Mutations in a minibinder against a DUF2187 domain-containing protein

The target was a DUF2187 domain-containing protein.

Target sequence: MKGWEINYNNNKVTVENRWFGERLYVNGELQDELIGVASRARLWGKLSTGEEIKVTLGGIFKIHCRIFIDQKLVSSD

Starting binder sequence: GEEERAALYRRYLERARDEEAFEAFFAALRERLRGKGIEVENLRQNARAIREIAQEDLDDAVDTLRDSLDFYEGEDREVLRRAFESVAAEIVAQ

Predicted complex (target, then binder):
């Protein structure tokens, strides 16, 4: 299991990559979940203030997490 | 098709490594979109960051660029996509 977490506009955005799925949380509340094994996953959510979140997980040798908030790429690991 | 479009985006990313070419691309894109009410500053900032991704994984950079374009909806997304690809084809042909 691997995880990523950022703070943005007083919101805690957490992404989990588990063996059989991916999850997106905002301030501990589940926003989106995918179940199964995929080479690339996309998750959607919102901050408490309404901004849209898009998360992309993928990669061949190393899983990268890209987080867009309000259409801006704010985290890329 | 999809493979041809992916190839175009890869070549765009290779050409856009040069800062002058990158800025010229977005200047041309804005001009192509004049009067359409489509703002691309977020896309430009994303595309700038994506150039760093492209140095490590070009295919992931293409996917991330597509994700950035997909934030636009309905007719705006189609208009933007066509404009982006048109300008990209012009700089790639050079």
């Amino acid at each position: 299991m691997k995880g990523w977490e950022i703070n943005y506009n007083n919101n805690k955005v957490t992404v989990e990559n588990r063996w059989f799925g991916e999850r997106l949380y905002v301030n501990g509340e589940l926003q989106d979940e995918l179940i199964g094994v995929a080479s690339r996953a996309r998750l959607w959510g919102k901050l408490s203030t309404g901004e849209e979140i898009k998360v992309t997980l993928g990669g061949i040798f190393k899983i990268h997490c890209r987080i867009f908030i309000d259409q801006k790429l704010v985290s890329s690991d | 098709g999809e493979e041809e479009r992916a190839a175009l985006y890869r070549r765009y990313l290779e050409r856009a490594r040069d800062e002058e070419a990158f800025e010229a691309f977005f200047a041309a894109l804005r001009e192509r979109l004049r009067g359409k009410g489509i703002e691309v500053e977020n896309l430009r900032q994303n595309a700038r960051a994506i150039r760093e991704i492209a140095q490590e994984d070009l295919d992931d950079a293409v996917d991330t660029l597509r994700d950035s374009l997909d934030f636009y909806e309905g007719e705006d997304r189609e208009v933007l996509r066509r404009a982006f690809e048109s300008v990209a084809a012009e700089i790639v042909a050079q």

All structures and effects on binding described here were predicted by computation, not measured in a laboratory.

Trial 1 combined A49K in the binder's helix 3 with T64V in helix 4. A49 had only grazed target L73, and T64 had rested against target F68. The pair ranked worse than the starting design, which remained the parent. K49 hydrogen-bonded to the backbone of target L73, and V64 lay against target R66. Elsewhere, binder D60 lost its salt bridge to target R40 and binder I53 left target R66. These losses may have outweighed the new contacts, although neither mutation could be singled out.

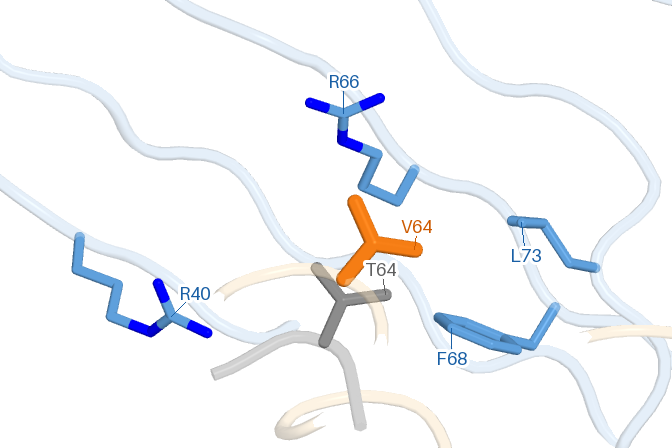
T64V near target R40, R66, F68 and L73, with the old side chain in gray, the new one in orange and target residues in blue. Throughout, dashed lines are the polar contacts of just the one model drawn; only those that persist from model to model count as bonds in the text.

Trial 2 made F71N in helix 4, where the phenylalanine ring had packed against target K54, F68 and Q71. Computed binding fell sharply, and the mutation was dropped. The variant could not be placed reliably on the target. A small polar amide probably could not replace a broad ring lying against F68 and the aliphatic part of K54.

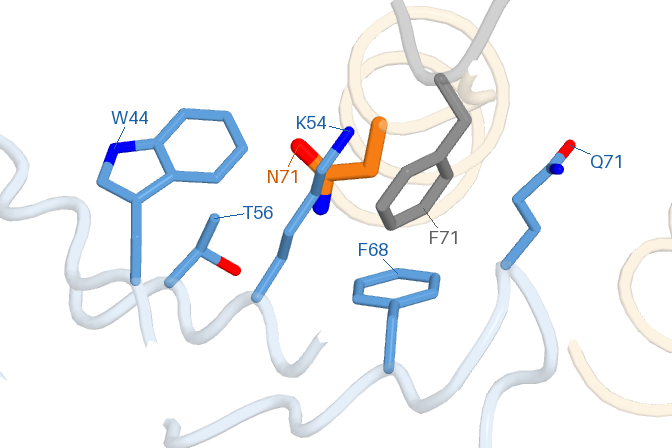
F71N with target W44, K54, T56, F68 and Q71.

Trial 3 paired A49K with D60N in helix 4. A49 had been at the fringe of target L73, while D60 had formed salt bridges with target R40 and R66. Computed binding went up, and this variant became the parent. K49 packed against L73 and hydrogen-bonded to its backbone. N60 hydrogen-bonded to target H64 and R66 and lay against H64, while binder N46 and T64 both gained contact with L73. Closer packing around that leucine may have repaid the lost salt bridges. A49K had not been enough alongside T64V, but neither mutation was tested alone, so the gain belonged to the pair.

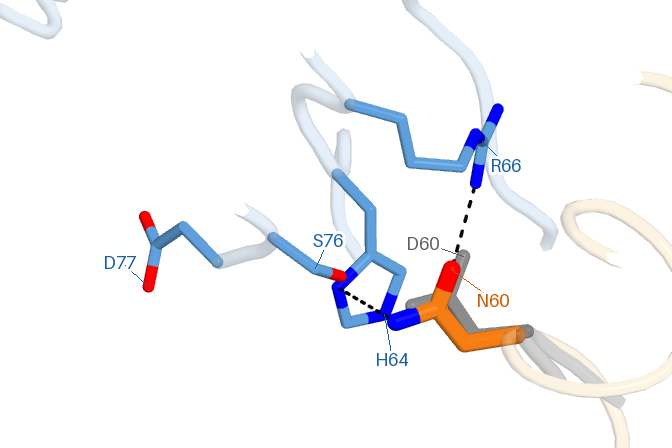
D60N in the superimposed designs, with target H64, R66, S76 and D77.

In trial 4, F71Y added a hydroxyl to a ring that, in the new parent, touched target W44, K54, F68 and Q71. The variant ranked worse and was set aside. Y71 kept its contacts with W44, K54 and Q71 but lost F68, and the salt bridge to target R40 passed from binder D63 to D67. Making room for the hydroxyl may have drawn the ring away from its aromatic partner.

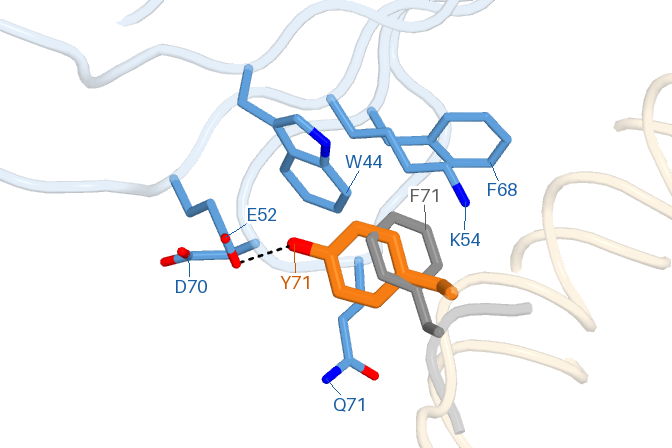
F71Y among target W44, E52, K54, F68, D70 and Q71.

Trial 5 introduced N60E and T64N, one turn apart on helix 4. N60 had hydrogen-bonded to target H64 and R66, and T64 had packed against target R66 and L73. Together they were predicted to diminish binding greatly, and the parent was retained. No dependable complex emerged. Glutamate might have been too long for the bonds made at position 60, or asparagine too polar beside L73.

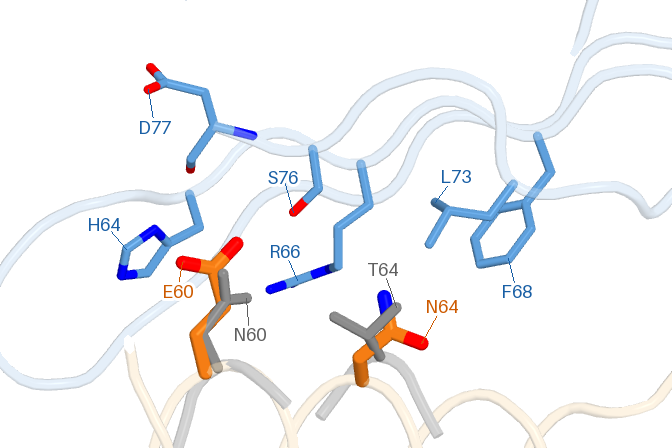
N60E and T64N in the superimposed designs, with target H64, R66, F68, L73, S76 and D77.

Trial 6 tested N46K in helix 3. The asparagine had hydrogen-bonded to the backbone of target Q71 and L73 while resting against K72 and L73. This variant ranked far worse and was discarded. Its position on the target was uncertain. Lysine is longer and cannot accept a hydrogen bond through its side chain, so it probably could not reproduce the amide's pairing with the backbone.

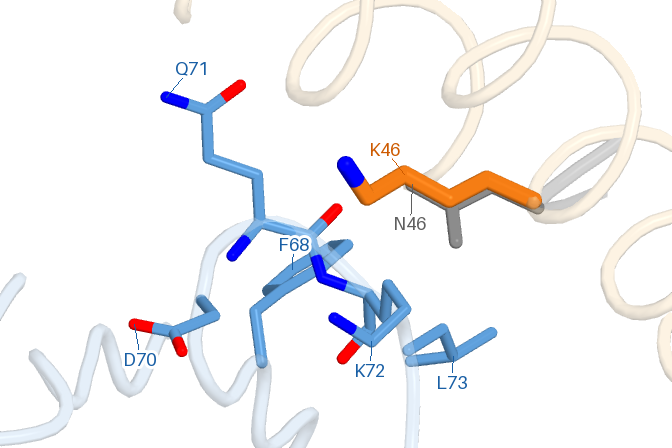
N46K in the superimposed designs, with target F68, D70, Q71, K72 and L73.

Trial 7 changed neighbouring turns of helix 3 with N42T and N46W. N42 had made only glancing contact with target D70, Q71 and K72, whereas N46 had bonded to the backbone of Q71 and L73. Computed binding went down steeply, leaving the parent in place. No convincing binding arrangement was found. Given trial 6, replacing N46 with a bulky indole was the likelier cause, though N42T could have contributed.

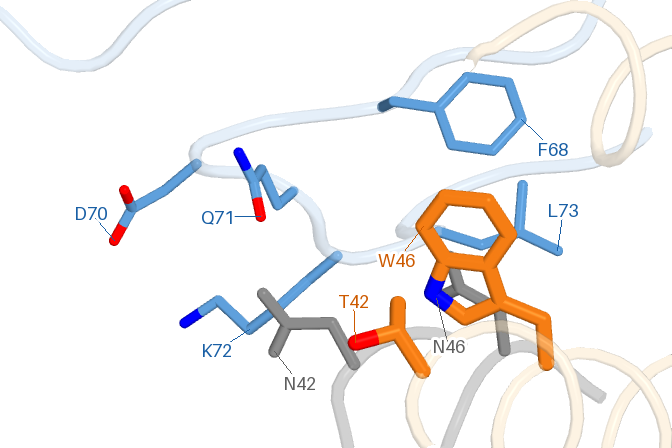
N46W and N42T with target F68, D70, Q71, K72 and L73.

Trial 8 returned to F71N, now in the parent carrying K49 and N60, where F71 lay against target W44, K54, F68 and Q71. The mutation was again predicted to diminish binding severely and was not kept. As before, there was no trustworthy model of the complex, which suggested that the contacts gained in trial 3 could not substitute for the ring.

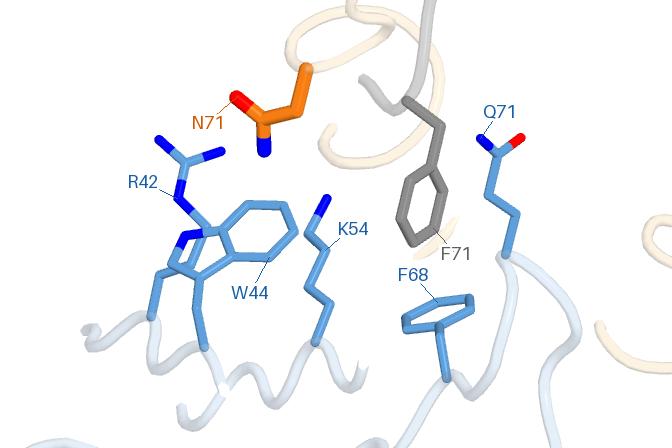
F71N in the superimposed designs, with target R42, W44, K54, F68 and Q71.

Trial 9 combined N46V and N60A. N46 had bonded to the backbone of target Q71 and L73, and N60 to target H64 and R66. The double mutant ranked far below the parent and was rejected. Its placement was unresolved. Neither new side chain can form hydrogen bonds, so both helices presumably lost a polar anchor at once.

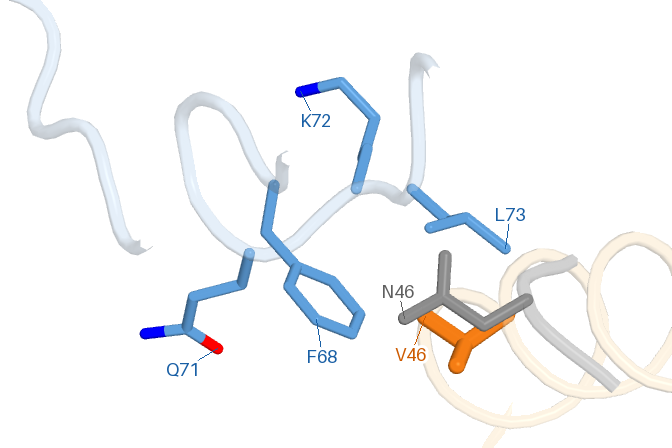
N46V in the superimposed designs, with target F68, Q71, K72 and L73.

Trial 10 made N46D, exchanging the amide that bonded to the backbone of target Q71 and L73 for a carboxylate of nearly the same shape. Computed binding dropped a long way, and the parent stood. D46 still packed against K72 and L73 and bonded to the L73 backbone, but the bond to Q71 was gone. Binder D67 also lost its backbone hydrogen bond with target K54. Aspartate can accept hydrogen bonds but cannot donate them, so the site appeared to need a donor as well as the right shape.

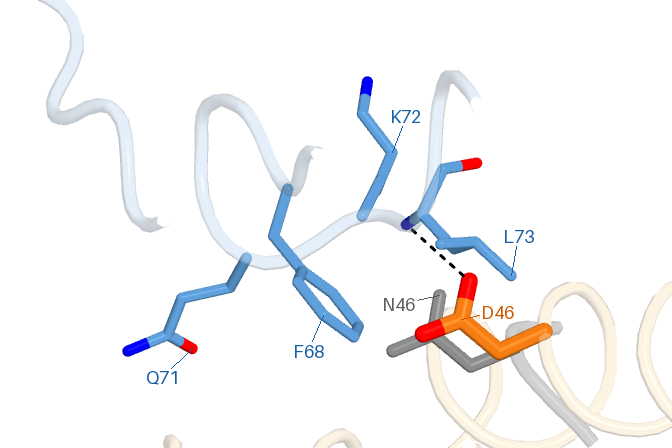
N46D beside target F68, Q71, K72 and L73.

Trial 11 paired N42H with D67M in helix 4. N42 had skimmed target D70, Q71 and K72. D67 had formed a salt bridge with target R66, a hydrogen bond to T56 and a backbone hydrogen bond with K54, and had packed against T56 and F68. The variant ranked much worse and was abandoned. H42 lay against target K72, while M67 packed against target R42, T56 and F68 with none of the former polar bonds. Removing an acid from this basic patch was the more plausible cause, although it was not isolated.

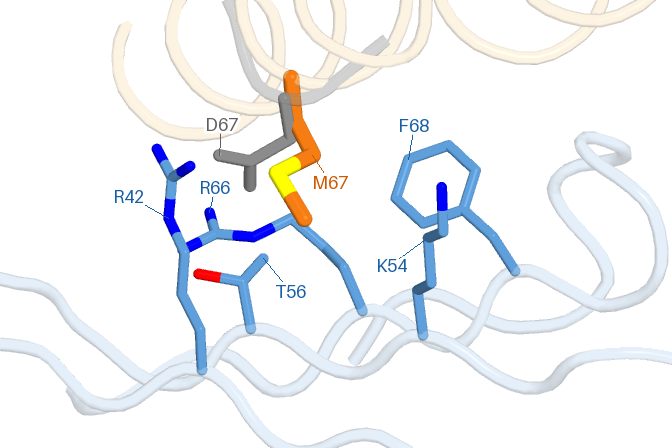
D67M with target R42, K54, T56, R66 and F68.

In trial 12, N42V alone replaced the asparagine that loosely bordered target D70, Q71 and K72. The mutation was predicted to boost binding, and the variant became the parent. V42 packed against Q71, with no other contact changes noted. A compact nonpolar side chain probably made better use of this edge than an amide with no hydrogen-bonding partner on the target. Valine was still the only replacement tested here without a second mutation.

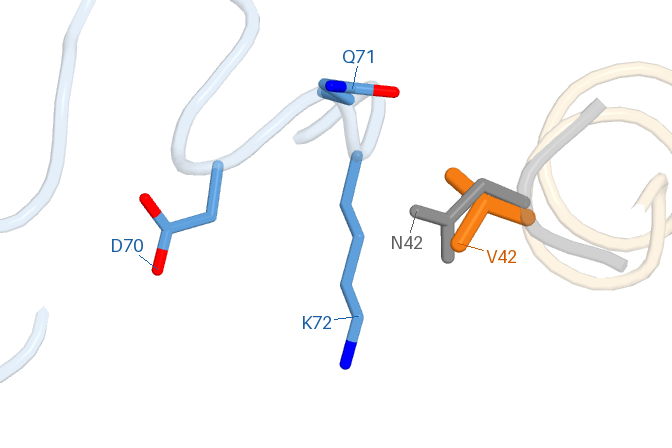
N42V next to target D70, Q71 and K72.

Trial 13 combined N60A and F71Y. In this parent, N60 hydrogen-bonded to target H64, R66 and S76, and F71 packed against target K54, F68 and Q71. Computed binding went down markedly, so neither mutation was carried forward. A60 touched H64 but made no hydrogen bonds. Y71 gained a bond to the Q71 backbone and again lost F68, while binder Y72 also engaged Q71. The new contacts apparently did not make up for those given up at both positions.

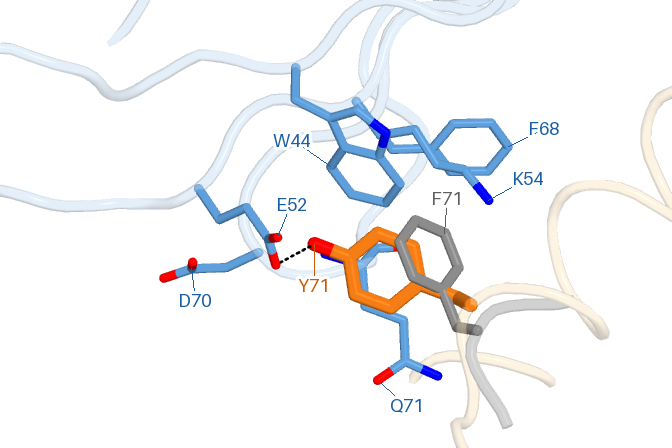
F71Y with target W44, E52, K54, F68, D70 and Q71.

Trial 14 made Q45E in helix 3, at a residue that only brushed target K72. Computed binding was essentially unchanged, and the parent was kept. E45 remained just as marginal and formed no salt bridge with the lysine, although binder T64 gained a hydrogen bond to target R66. The position was probably too peripheral for the added charge to matter.

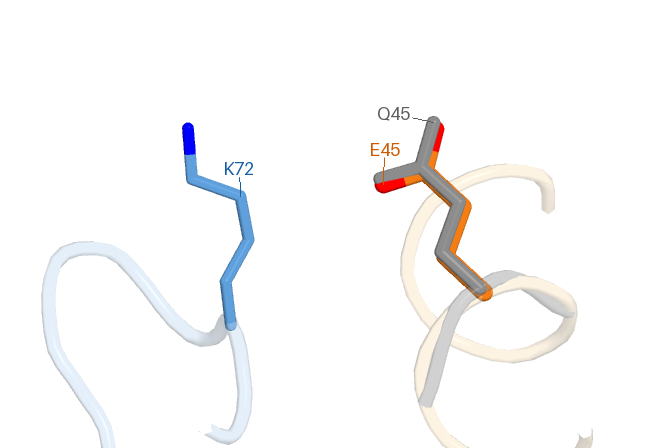
Q45E near target K72.

Trial 15 lengthened both asparagines with N46K and N60Q. N46 had paired with the backbone of target Q71 and L73, and N60 with target H64, R66 and S76. The combination was predicted to diminish binding strongly and was dropped. It gave no reliable bound structure. N46K alone had done the same in trial 6, so little could be inferred about glutamine at position 60.

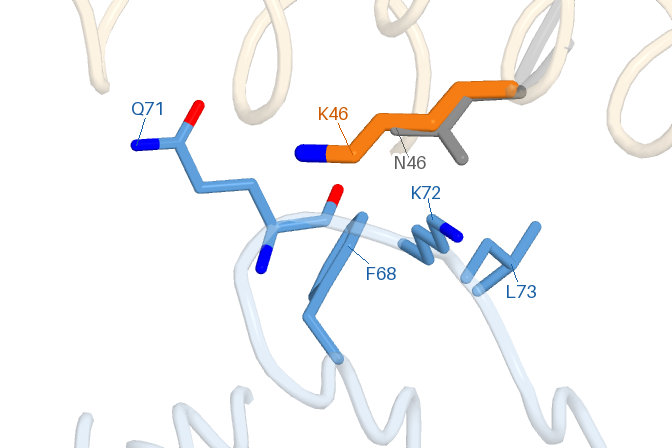
N46K in the superimposed designs, with target F68, Q71, K72 and L73.

Trial 16 tested N46Q, adding a methylene to the side chain that bonded to the backbone of target Q71 and L73. It ranked far worse, and the parent was unchanged. Q46 kept the packing against K72 and L73 and the L73 bond but, like aspartate, missed Q71. Binder V42 also lost contact with Q71, and N60 lost its bond to target H64. An amide was apparently insufficient unless held at the reach of asparagine.

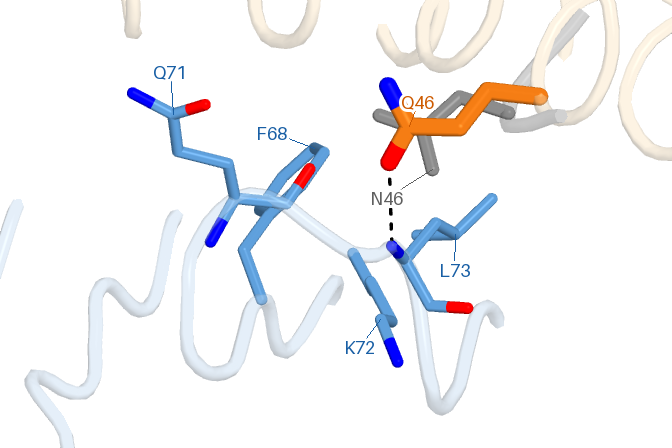
N46Q beside target F68, Q71, K72 and L73.

Trial 17 brought together Q45F and D63A. Q45 had scarcely reached target K72, while D63, in helix 4, had formed a salt bridge with target R40. Computed binding fell heavily, and the variant was discarded. The prediction did not settle on a credible complex. Losing the salt bridge was a plausible cause, but a bulky ring at position 45 might also have interfered.

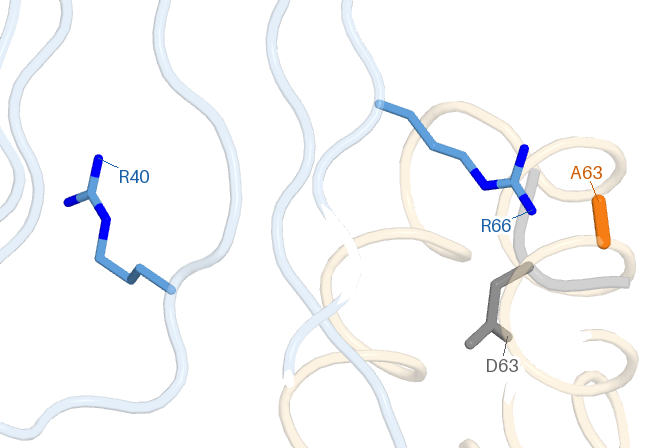
D63A with target R40 and R66.

Trial 18 paired N46V with S68M in helix 4. N46 had hydrogen-bonded to the backbone of target Q71 and L73, and S68 had only lightly touched target F68. The variant ranked well below the parent, by a wide margin, and was not adopted. M68 packed against F68, and V46 against K72 and L73, but the backbone bonds at position 46 disappeared. Binder I53 also left target S76, and T64 left L73. The added nonpolar contact probably could not offset the loss of N46, and the effect of M68 alone remained unknown.

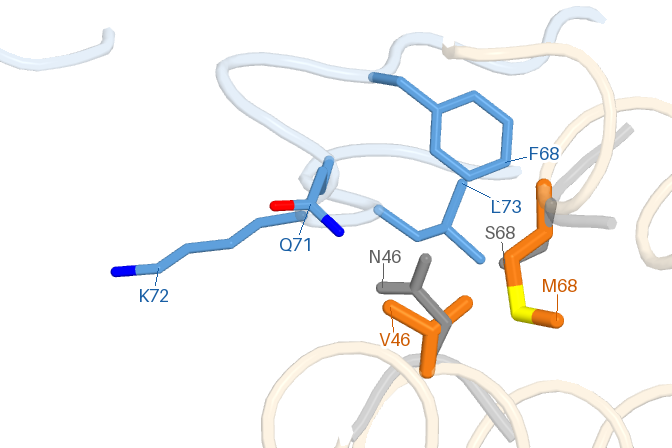
N46V and S68M with target F68, Q71, K72 and L73.

The best design was the variant from trial 12, carrying N42V, A49K and D60N. It ranked far better than the starting design, and its interface was predicted with confidence.

Final binder sequence: GEEERAALYRRYLERARDEEAFEAFFAALRERLRGKGIEVEVLRQNARKIREIAQEDLDNAVDTLRDSLDFYEGEDREVLRRAFESVAAEIVAQ

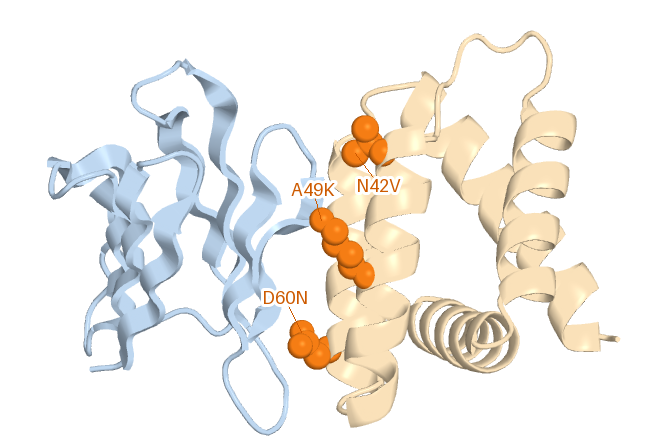
The final complex, with the target in pale blue, the binder in pale orange and the side chains that differ from the start as orange spheres.

The predictions favored two anchors above all. One was asparagine at binder position 46, whose short amide bonded to the backbone of target Q71 and L73. Every variant that replaced it ranked far worse, even those with aspartate or glutamine. The other was phenylalanine at position 71, lying against target K54, F68 and Q71, where tyrosine ranked worse and asparagine far worse.

Around these anchors, the predictions favored a compact nonpolar valine at 42 against target Q71. They also favored lysine at 49, reaching the L73 backbone, together with asparagine at 60, bonding to target H64, R66 and S76. The best design kept T64 against target R66 and L73, and its acids D63, D67 and D70 faced target R40, R66 and R42, respectively. Support for positions 49, 60, 63, 64 and 67 came only from paired mutations, and D70 was never varied. Position 45 tolerated glutamate without benefit. On this evidence, the changes to avoid were altering the length or chemistry of N46, making position 71 more polar, and trading the polar bonds of helix 4 for nonpolar contact alone.